# A nanobody against a bacterial DUF1858 protein

The target is a bacterial protein containing DUF1858, a domain of unknown function. The sequence used here may be only one domain of the protein.

Target sequence: MKLPITGDTLIEDVVRAYPKSVSVFLEFGIRAIVCGDVIWGTIKDEAERVGADLEKLLEALNKLTEERQIPTI

Starting nanobody (VHH): QVQLQESGGGLVQPGGSLTLSCAASGYTFSDYAHGWFRQAPGKENEGVAAISPGGKYTTYADSVKGRFTISRDNAKDTVYLRMNSLKPEDTAIYYCASLRGFTRKASAGYYWGQGTQVTVSS

Predicted structure:
């Protein structure tokens, strides 16, 4: 998946690469998974539909790409 | 019946503090972002602060950053605005609103309170 995440990035691609993104989308009013399927479309289009702040959403999503998988015991 | 009721406004001296509360009823409070908006005479409505449904994200107008703190208690269906270091420029009617999405734009307002007056004067 190409980085950084932008308004033209597909929601499906973000959710597949970063499963924690589902909770970020929900905090912005976006239900990324409906009936077990990831919704299609771009982040920009869905943010506009619900009236969410796109710039803040992209900031939050791109912070996920900076998190590393921490090895556990 | 949906209700949003602000409280905690009043008259305070410059440099003082107030905490506003907004009690919600009649809808699923935890499903919505919430915000505080203010309108002074002759000025446009300004989005002061907003908080996401779970409380994980907050945003503030530049004019209040470092002085105001938005918070929420989903068990009490209440959103708060703690205002410190108040200035005469903060004088306005303050409204709380539920928001369809997490933003400070008033156009995203879904349910609105009646407002509470905050006056900062010597």
């Amino acid at each position: 998946m190409k980085l950084p995440i932008t308004g033209d990035t597909l929601i499906e691609d973000v959710v597949r690469a970063y499963p924690k993104s589902v909770s970020v989308f929900l905090e912005f009013g976006i239900r990324a998974i409906v009936c077990g399927d990831v919704i299609w479309g771009t982040i920009k289009d869905e943010a506009e539909r619900v009236g969410a702040d796109l710039e803040k959403l992209l900031e939050a999503l791109n912070k996920l790409t900076e998190e590393r998988q921490i090895p556990t015991i | 019946q949906v209700q949003l009721q602000e409280s905690g406004g009043g008259l305070v001296q410059p440099g003082g503090s107030l905490t506003l509360s907004c009690a919600a009823s009649g809808y699923t409070f935890s499903d919505y972002a919430h915000g505080w908006f203010r309108q002074a005479p002759g000025k446009e409505n300004e989005g002061v602060a907003a908080i996401s449904p779970g409380g994980k994200y907050t945003t503030y107008a530049d004019s209040v950053k470092g002085r105001f703190t938005i918070s929420r208690d989903n068990a009490k269906d209440t959103v708060y605005l703690r205002m410190n270091s108040l200035k005469p420029e903060d004088t306005a009617i303050y409204y709380c609103a539920s928001l369809r999405g997490f933003t400070r734009k008033a156009s995203a307002g879904y349910y609105w309170g009646q407002g509470t007056q905050v006056t900062v004067s010597s």

The site combines helices and loops, with one stretch around target Glu27 and Phe28 and another from Arg49 to Asp53. The nanobody initially meets the first mainly with its CDR2 loop and the second with CDR3. Numbering runs sequentially along each chain, without an antibody numbering scheme, and every swap is in the binder. All structures and binding outcomes here are computed predictions, with no measured affinities behind them.

## The CDR2 and CDR3 contacts

The first candidate combines Ser52Asn, Pro53Glu and Arg100Lys, and it scores far below the starting design. Originally, binder Ser52 hydrogen-bonds to target Glu27 and Pro53 rests against it, while binder Arg100 only grazes target Gly29 and Val50. The variant cannot be placed reliably on the target. A new glutamate beside Glu27 could cause repulsion, but the three swaps cannot be judged separately.

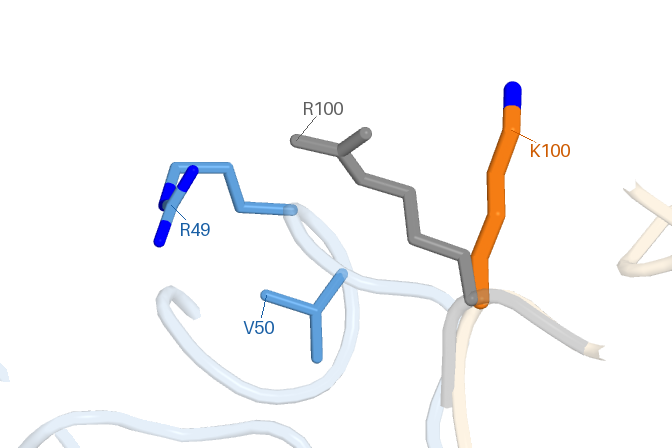
Arg100Lys is overlaid on the earlier pose near target Arg49 and Val50, with the old side chain gray, the new one orange and target residues blue. Each close-up shows one of several predicted models, with close polar atoms joined by dashes; only those that persist from model to model count as bonds in the text.

Thr103Ile, also made on the starting design, is predicted to bind much more weakly. Binder Thr103 lies against target Gly51, Ala52 and Asp53, whereas isoleucine yields no dependable pose. A larger side chain with no hydroxyl may fit poorly against this partly polar loop.

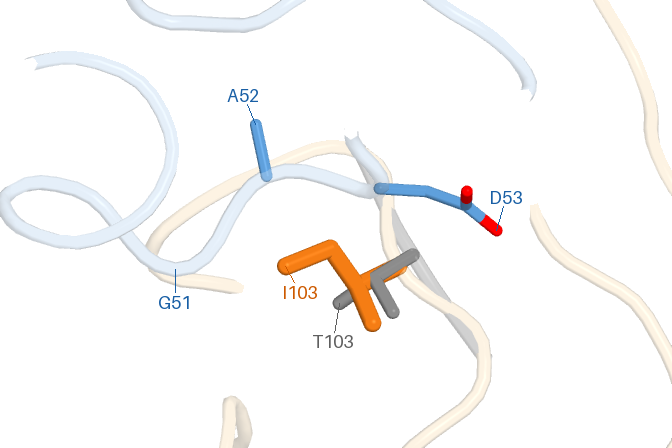
Thr103Ile is overlaid on the earlier pose beside target Gly51, Ala52 and Asp53.

With Gly101Asp, the modelled interface deteriorates sharply. Binder Gly101 makes a backbone-to-backbone hydrogen bond with target Val50, and the aspartate variant has no settled placement. Glycine lets two backbones approach closely, so an added side chain probably gets in the way.

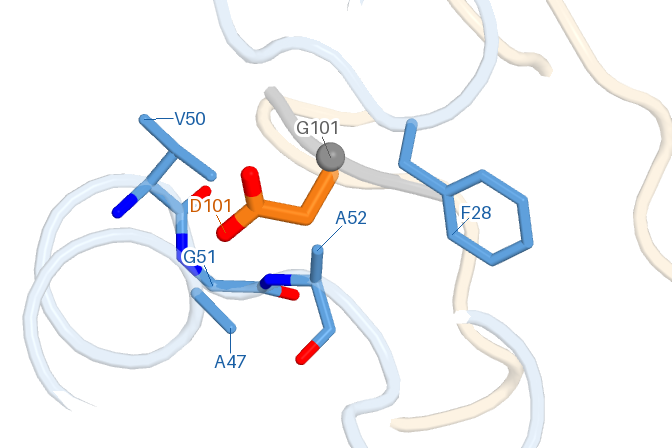
Gly101Asp is overlaid on the earlier pose among target Phe28, Val50, Gly51 and Ala52.

The next candidate, Pro53Leu, is expected to be a much stronger binder and becomes the best design so far. Proline touches only target Glu27, while leucine also reaches Gly29 and forms a backbone-to-backbone hydrogen bond with Glu27. Elsewhere, binder Gly55 gains a backbone hydrogen bond to Glu27, and binder Asp31 forms a salt bridge with target Arg31. Proline lacks an amide hydrogen and restricts backbone geometry, so replacing it plausibly lets the whole loop settle closer.

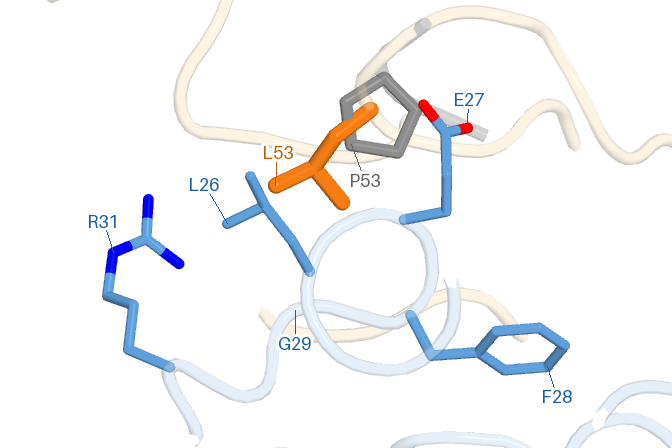
Pro53Leu is shown with target Leu26, Glu27, Gly29 and Arg31.

Built on that design, Leu53Met, Tyr57Asp and Ala108Val together score far below it. Before the swaps, binder Leu53 holds its new contacts, Tyr57 spans target Glu27, Phe28 and Ala60, and binder Ala108 brushes target Gly51. Afterwards, the pose is uncertain. Trading a broad aromatic ring for a negative charge near Glu27 is a reasonable suspect, although no candidate tests it alone.

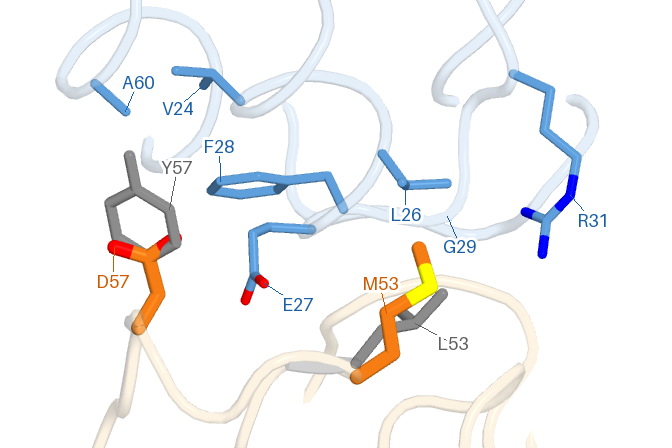
Leu53Met and Tyr57Asp are overlaid on the earlier pose near target Glu27, Phe28, Gly29 and Ala60.

Ser52Thr is predicted to bind far more weakly than the best design so far. Binder Ser52 sits against target Glu27 and hydrogen-bonds to it. Threonine keeps a hydroxyl, yet the variant finds no convincing pose. Its extra methyl group may crowd the loop or misdirect the hydroxyl, a reminder that chemically similar residues can need different amounts of room.

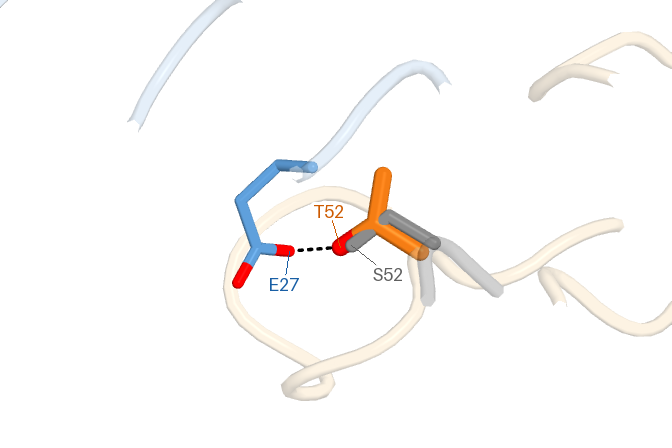
Ser52Thr is shown beside target Glu27.

Arg100Tyr, Gly101Ser and Phe102Ile together make the modelled interface deteriorate badly, leaving no trustworthy arrangement. Binder Arg100 has only light contacts beforehand, but Gly101 bonds to the backbone of target Val50. Binder Phe102 nestles against target Phe28 and makes backbone-to-backbone hydrogen bonds with Phe28 and Asp53. Crowding at 101 and loss of the ring at 102 could both contribute.

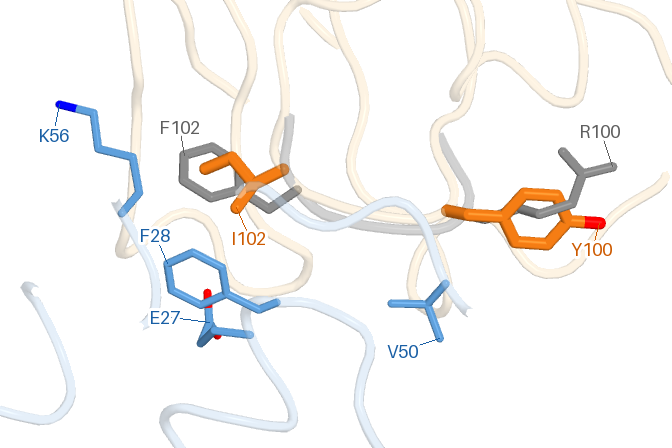
Phe102Ile and Arg100Tyr are overlaid on the earlier pose with target Glu27, Phe28, Val50 and Lys56.

## CDR1 and the contact with target Phe28

His34Gln, in CDR1, scores above the best design so far and is carried forward alongside Leu53. Neither histidine nor glutamine makes a lasting contact with the target, so the contacts do not explain the gain. An indirect effect on the nanobody's loops is possible.

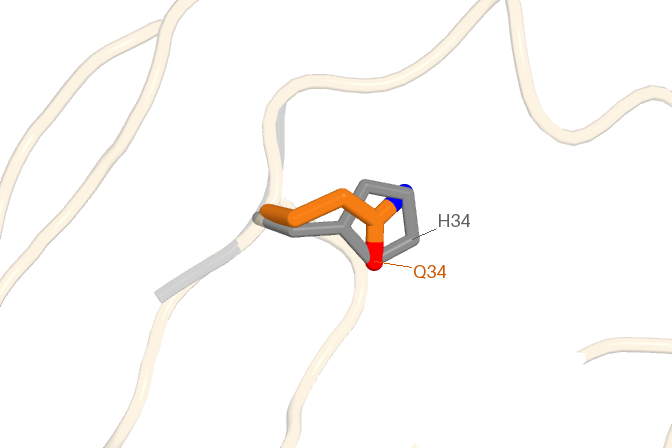
His34Gln is shown with no target residue close enough to draw.

The Phe102His candidate is expected to be a far weaker binder. Where binder Phe102 has its contact with target Phe28 and two backbone partners, histidine gives no reliable pose. Histidine is also aromatic, but it is smaller and more polar, which suggests that a ring alone is not enough.

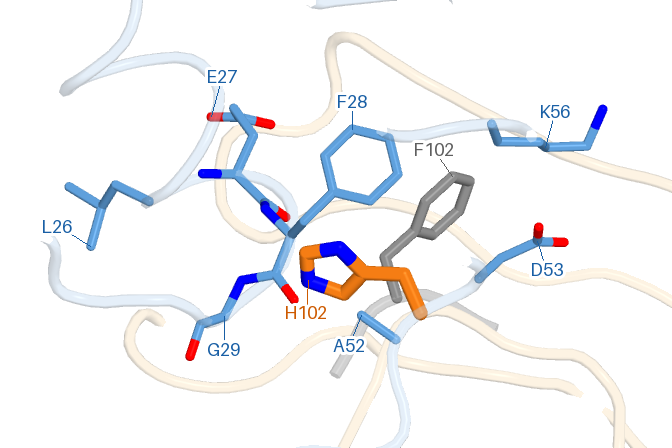
Phe102His is overlaid on the earlier pose near target Phe28, Ala52, Asp53 and Lys56.

Phe102Asp also scores far below the best design so far, and its placement is unresolved. Aspartate removes the nonpolar surface facing target Phe28 and brings a negative charge near target Asp53. Its backbone could in principle make the same hydrogen bonds, so the phenyl ring probably helps hold that backbone in position.

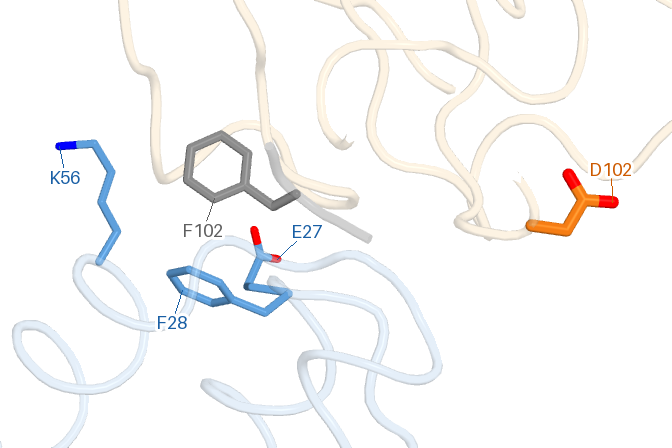
Phe102Asp is overlaid on the earlier pose beside target Glu27, Phe28 and Lys56.

A candidate with Ser52Asn, Arg100Met and Phe102Val is predicted to bind much more weakly. In the best design so far, binder Arg100 lies near the like charge of target Arg49, so a neutral methionine might offer some relief. However, the candidate also replaces the serine bonded to target Glu27 and the ring against target Phe28. No credible pose emerges, and the effect of methionine itself stays unknown.

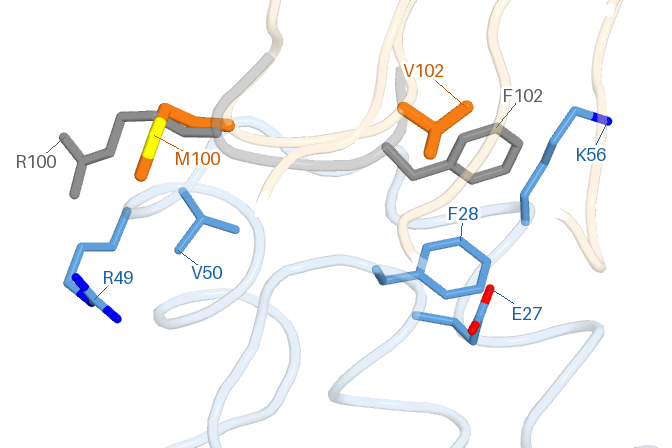
Phe102Val and Arg100Met are overlaid on the earlier pose with target Phe28, Arg49, Val50 and Lys56.

## The CDR2 turn around target Glu27

With Gly54Leu, Gly55Ser and Arg104Leu, the modelled interface improves, and all three swaps are kept. Binder Leu54 retains glycine's backbone hydrogen bond to target Glu27 and adds close contact with that residue. Binder Ser55 loses glycine's bond and only skims Glu27, while position 104 has no persistent target contact before or after.

Binder Leu53 also gains contact with target Leu26 and another backbone hydrogen bond to Glu27, and the backbone of binder Asp31 bonds to target Arg31. A snugger CDR2 could explain the gain, but no single swap can take the credit.

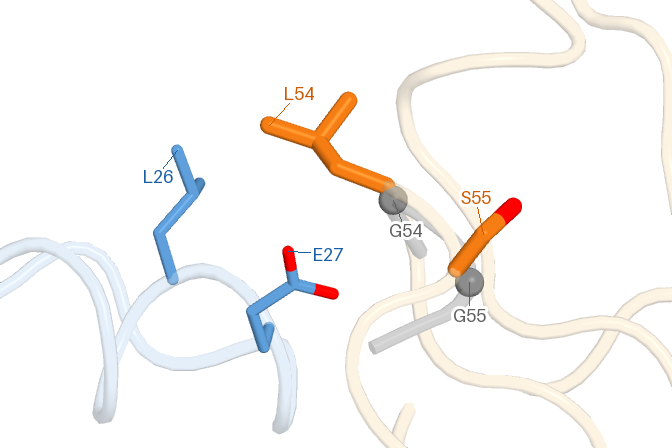
Gly54Leu and Gly55Ser are shown beside target Leu26 and Glu27.

Adding Lys56Ser, Gly109Ala and Tyr110Asp gives a candidate that is predicted to bind more tightly, and it becomes the best design so far. Binder Lys56 merely leans on target Glu27 at this stage, whereas serine keeps the contact and adds a hydrogen bond. The backbone bond from binder position 55 to Glu27 also returns. Positions 109 and 110 have no stable target contact in either form, though they may contribute indirectly.

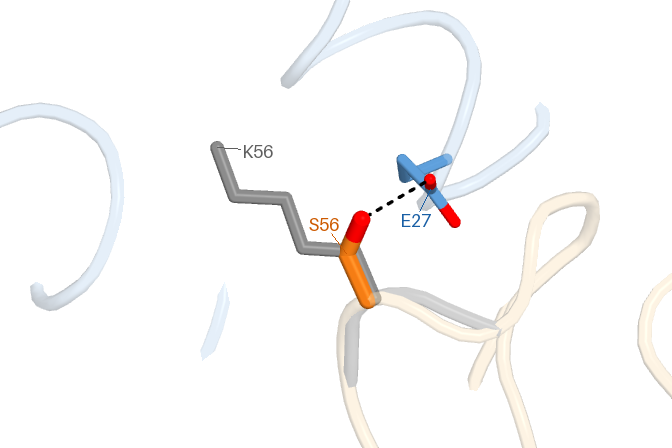
Lys56Ser is shown next to target Glu27.

Ser56Tyr scores about level with that design, so serine stays. Tyrosine still touches target Glu27 and bonds to it through the backbone in place of serine's hydrogen bond. Binder Leu53 and Ser55 each lose a backbone bond to Glu27. The position evidently has room for a large ring, and the network seems able to rearrange at little cost.

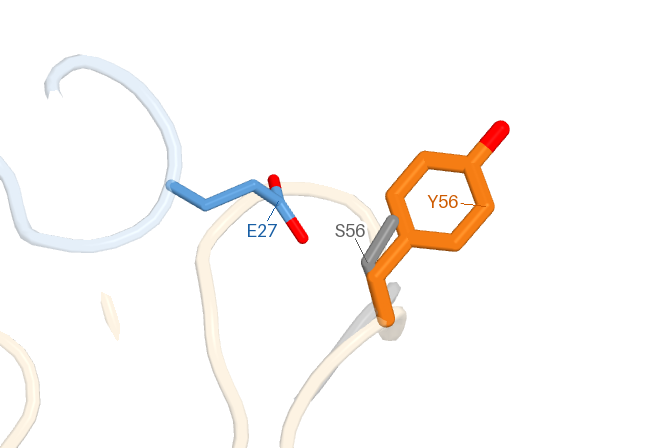
Ser56Tyr is shown next to target Glu27.

Ser56Arg likewise leaves predicted binding essentially unchanged and is not adopted. Arginine stays against target Glu27 but loses serine's hydrogen bond, and no salt bridge appears despite the opposite charges. Serine's bond therefore seems dispensable, which cautions against crediting it with the earlier three-swap gain.

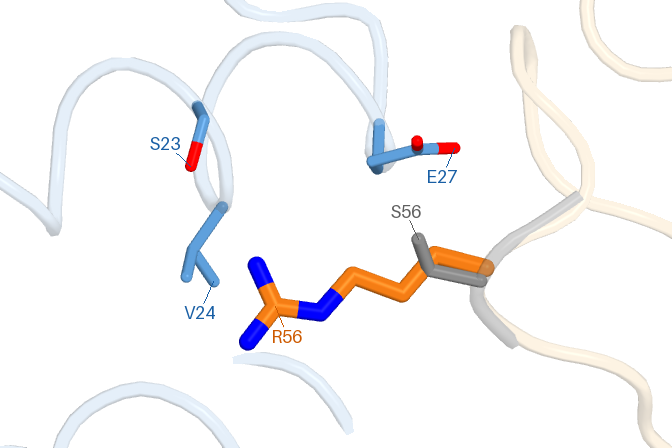
Ser56Arg is shown with target Ser23, Val24 and Glu27.

The combination of Leu53Arg, Leu54Lys and Ser55Gly is expected to be a much weaker binder. Binder Arg53 keeps contact with target Leu26 and Glu27 and the backbone-to-backbone bond. It loses the other bond to Glu27 and the contact with target Gly29, and it brings positive charge close to target Arg31. Binder Lys54 preserves leucine's contacts, while Gly55 loses its bond to Glu27.

Farther away, binder Thr103 gains contact with target Asp53, but binder Thr59 parts from target Lys56 and binder Arg100 from target Val50. Repulsion from Arg31 and a loosened turn are plausible causes, though the swaps are not tested separately.

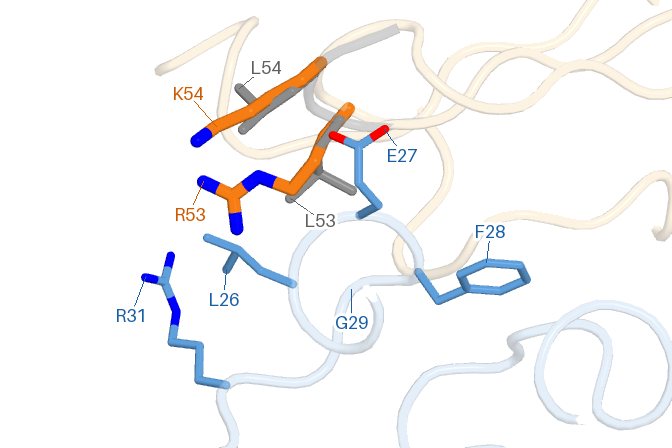
Leu53Arg and Leu54Lys are shown with target Leu26, Glu27, Gly29 and Arg31.

## The whole interface

The best design overall carries His34Gln, Pro53Leu, Gly54Leu, Gly55Ser, Lys56Ser, Arg104Leu, Gly109Ala and Tyr110Asp. It scores far above the starting nanobody, and its interface is predicted with confidence.

Final sequence: QVQLQESGGGLVQPGGSLTLSCAASGYTFSDYAQGWFRQAPGKENEGVAAISLLSSYTTYADSVKGRFTISRDNAKDTVYLRMNSLKPEDTAIYYCASLRGFTLKASAADYWGQGTQVTVSS

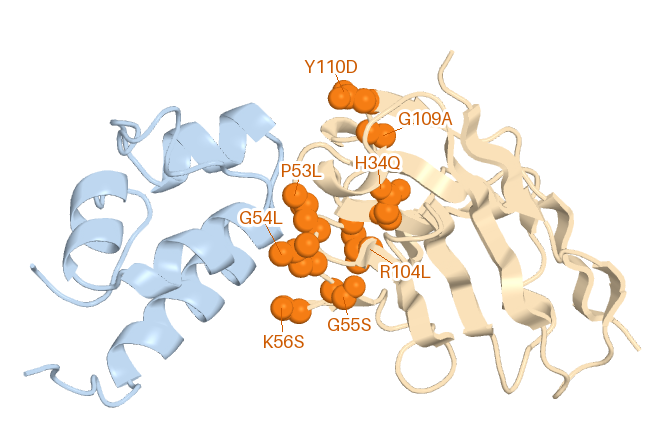
The final complex has the target in pale blue, the binder in pale orange and side chains that differ from the start as orange spheres.

## What this target wants

The predictions favor a CDR2 that wraps target Glu27 in hydrogen bonds, many of them from the backbone. They favor a small serine at binder position 52 and leucine at 53, where Pro53Leu gives the largest gain. Binder Leu54 and Tyr57 add contact surface, although neither is tested alone, and position 56 accepts serine, tyrosine or arginine about equally. Binder Asp31 supplies a charge partner for target Arg31.

In CDR3, the predictions favor glycine at 101 against the backbone of target Val50, phenylalanine at 102 against target Phe28, and threonine at 103 beside target Gly51 and Ala52. Glutamine at binder position 34 helps for reasons the contacts leave open.

The changes to avoid are extra bulk at binder positions 52, 101 and 103, and smaller, more polar residues at 102. Charge at 53 and an acid at 57 also look unfavorable, though that evidence comes only from combined swaps. Around target Glu27, the modelled interface appears to reward a close backbone fit more than an added positive charge.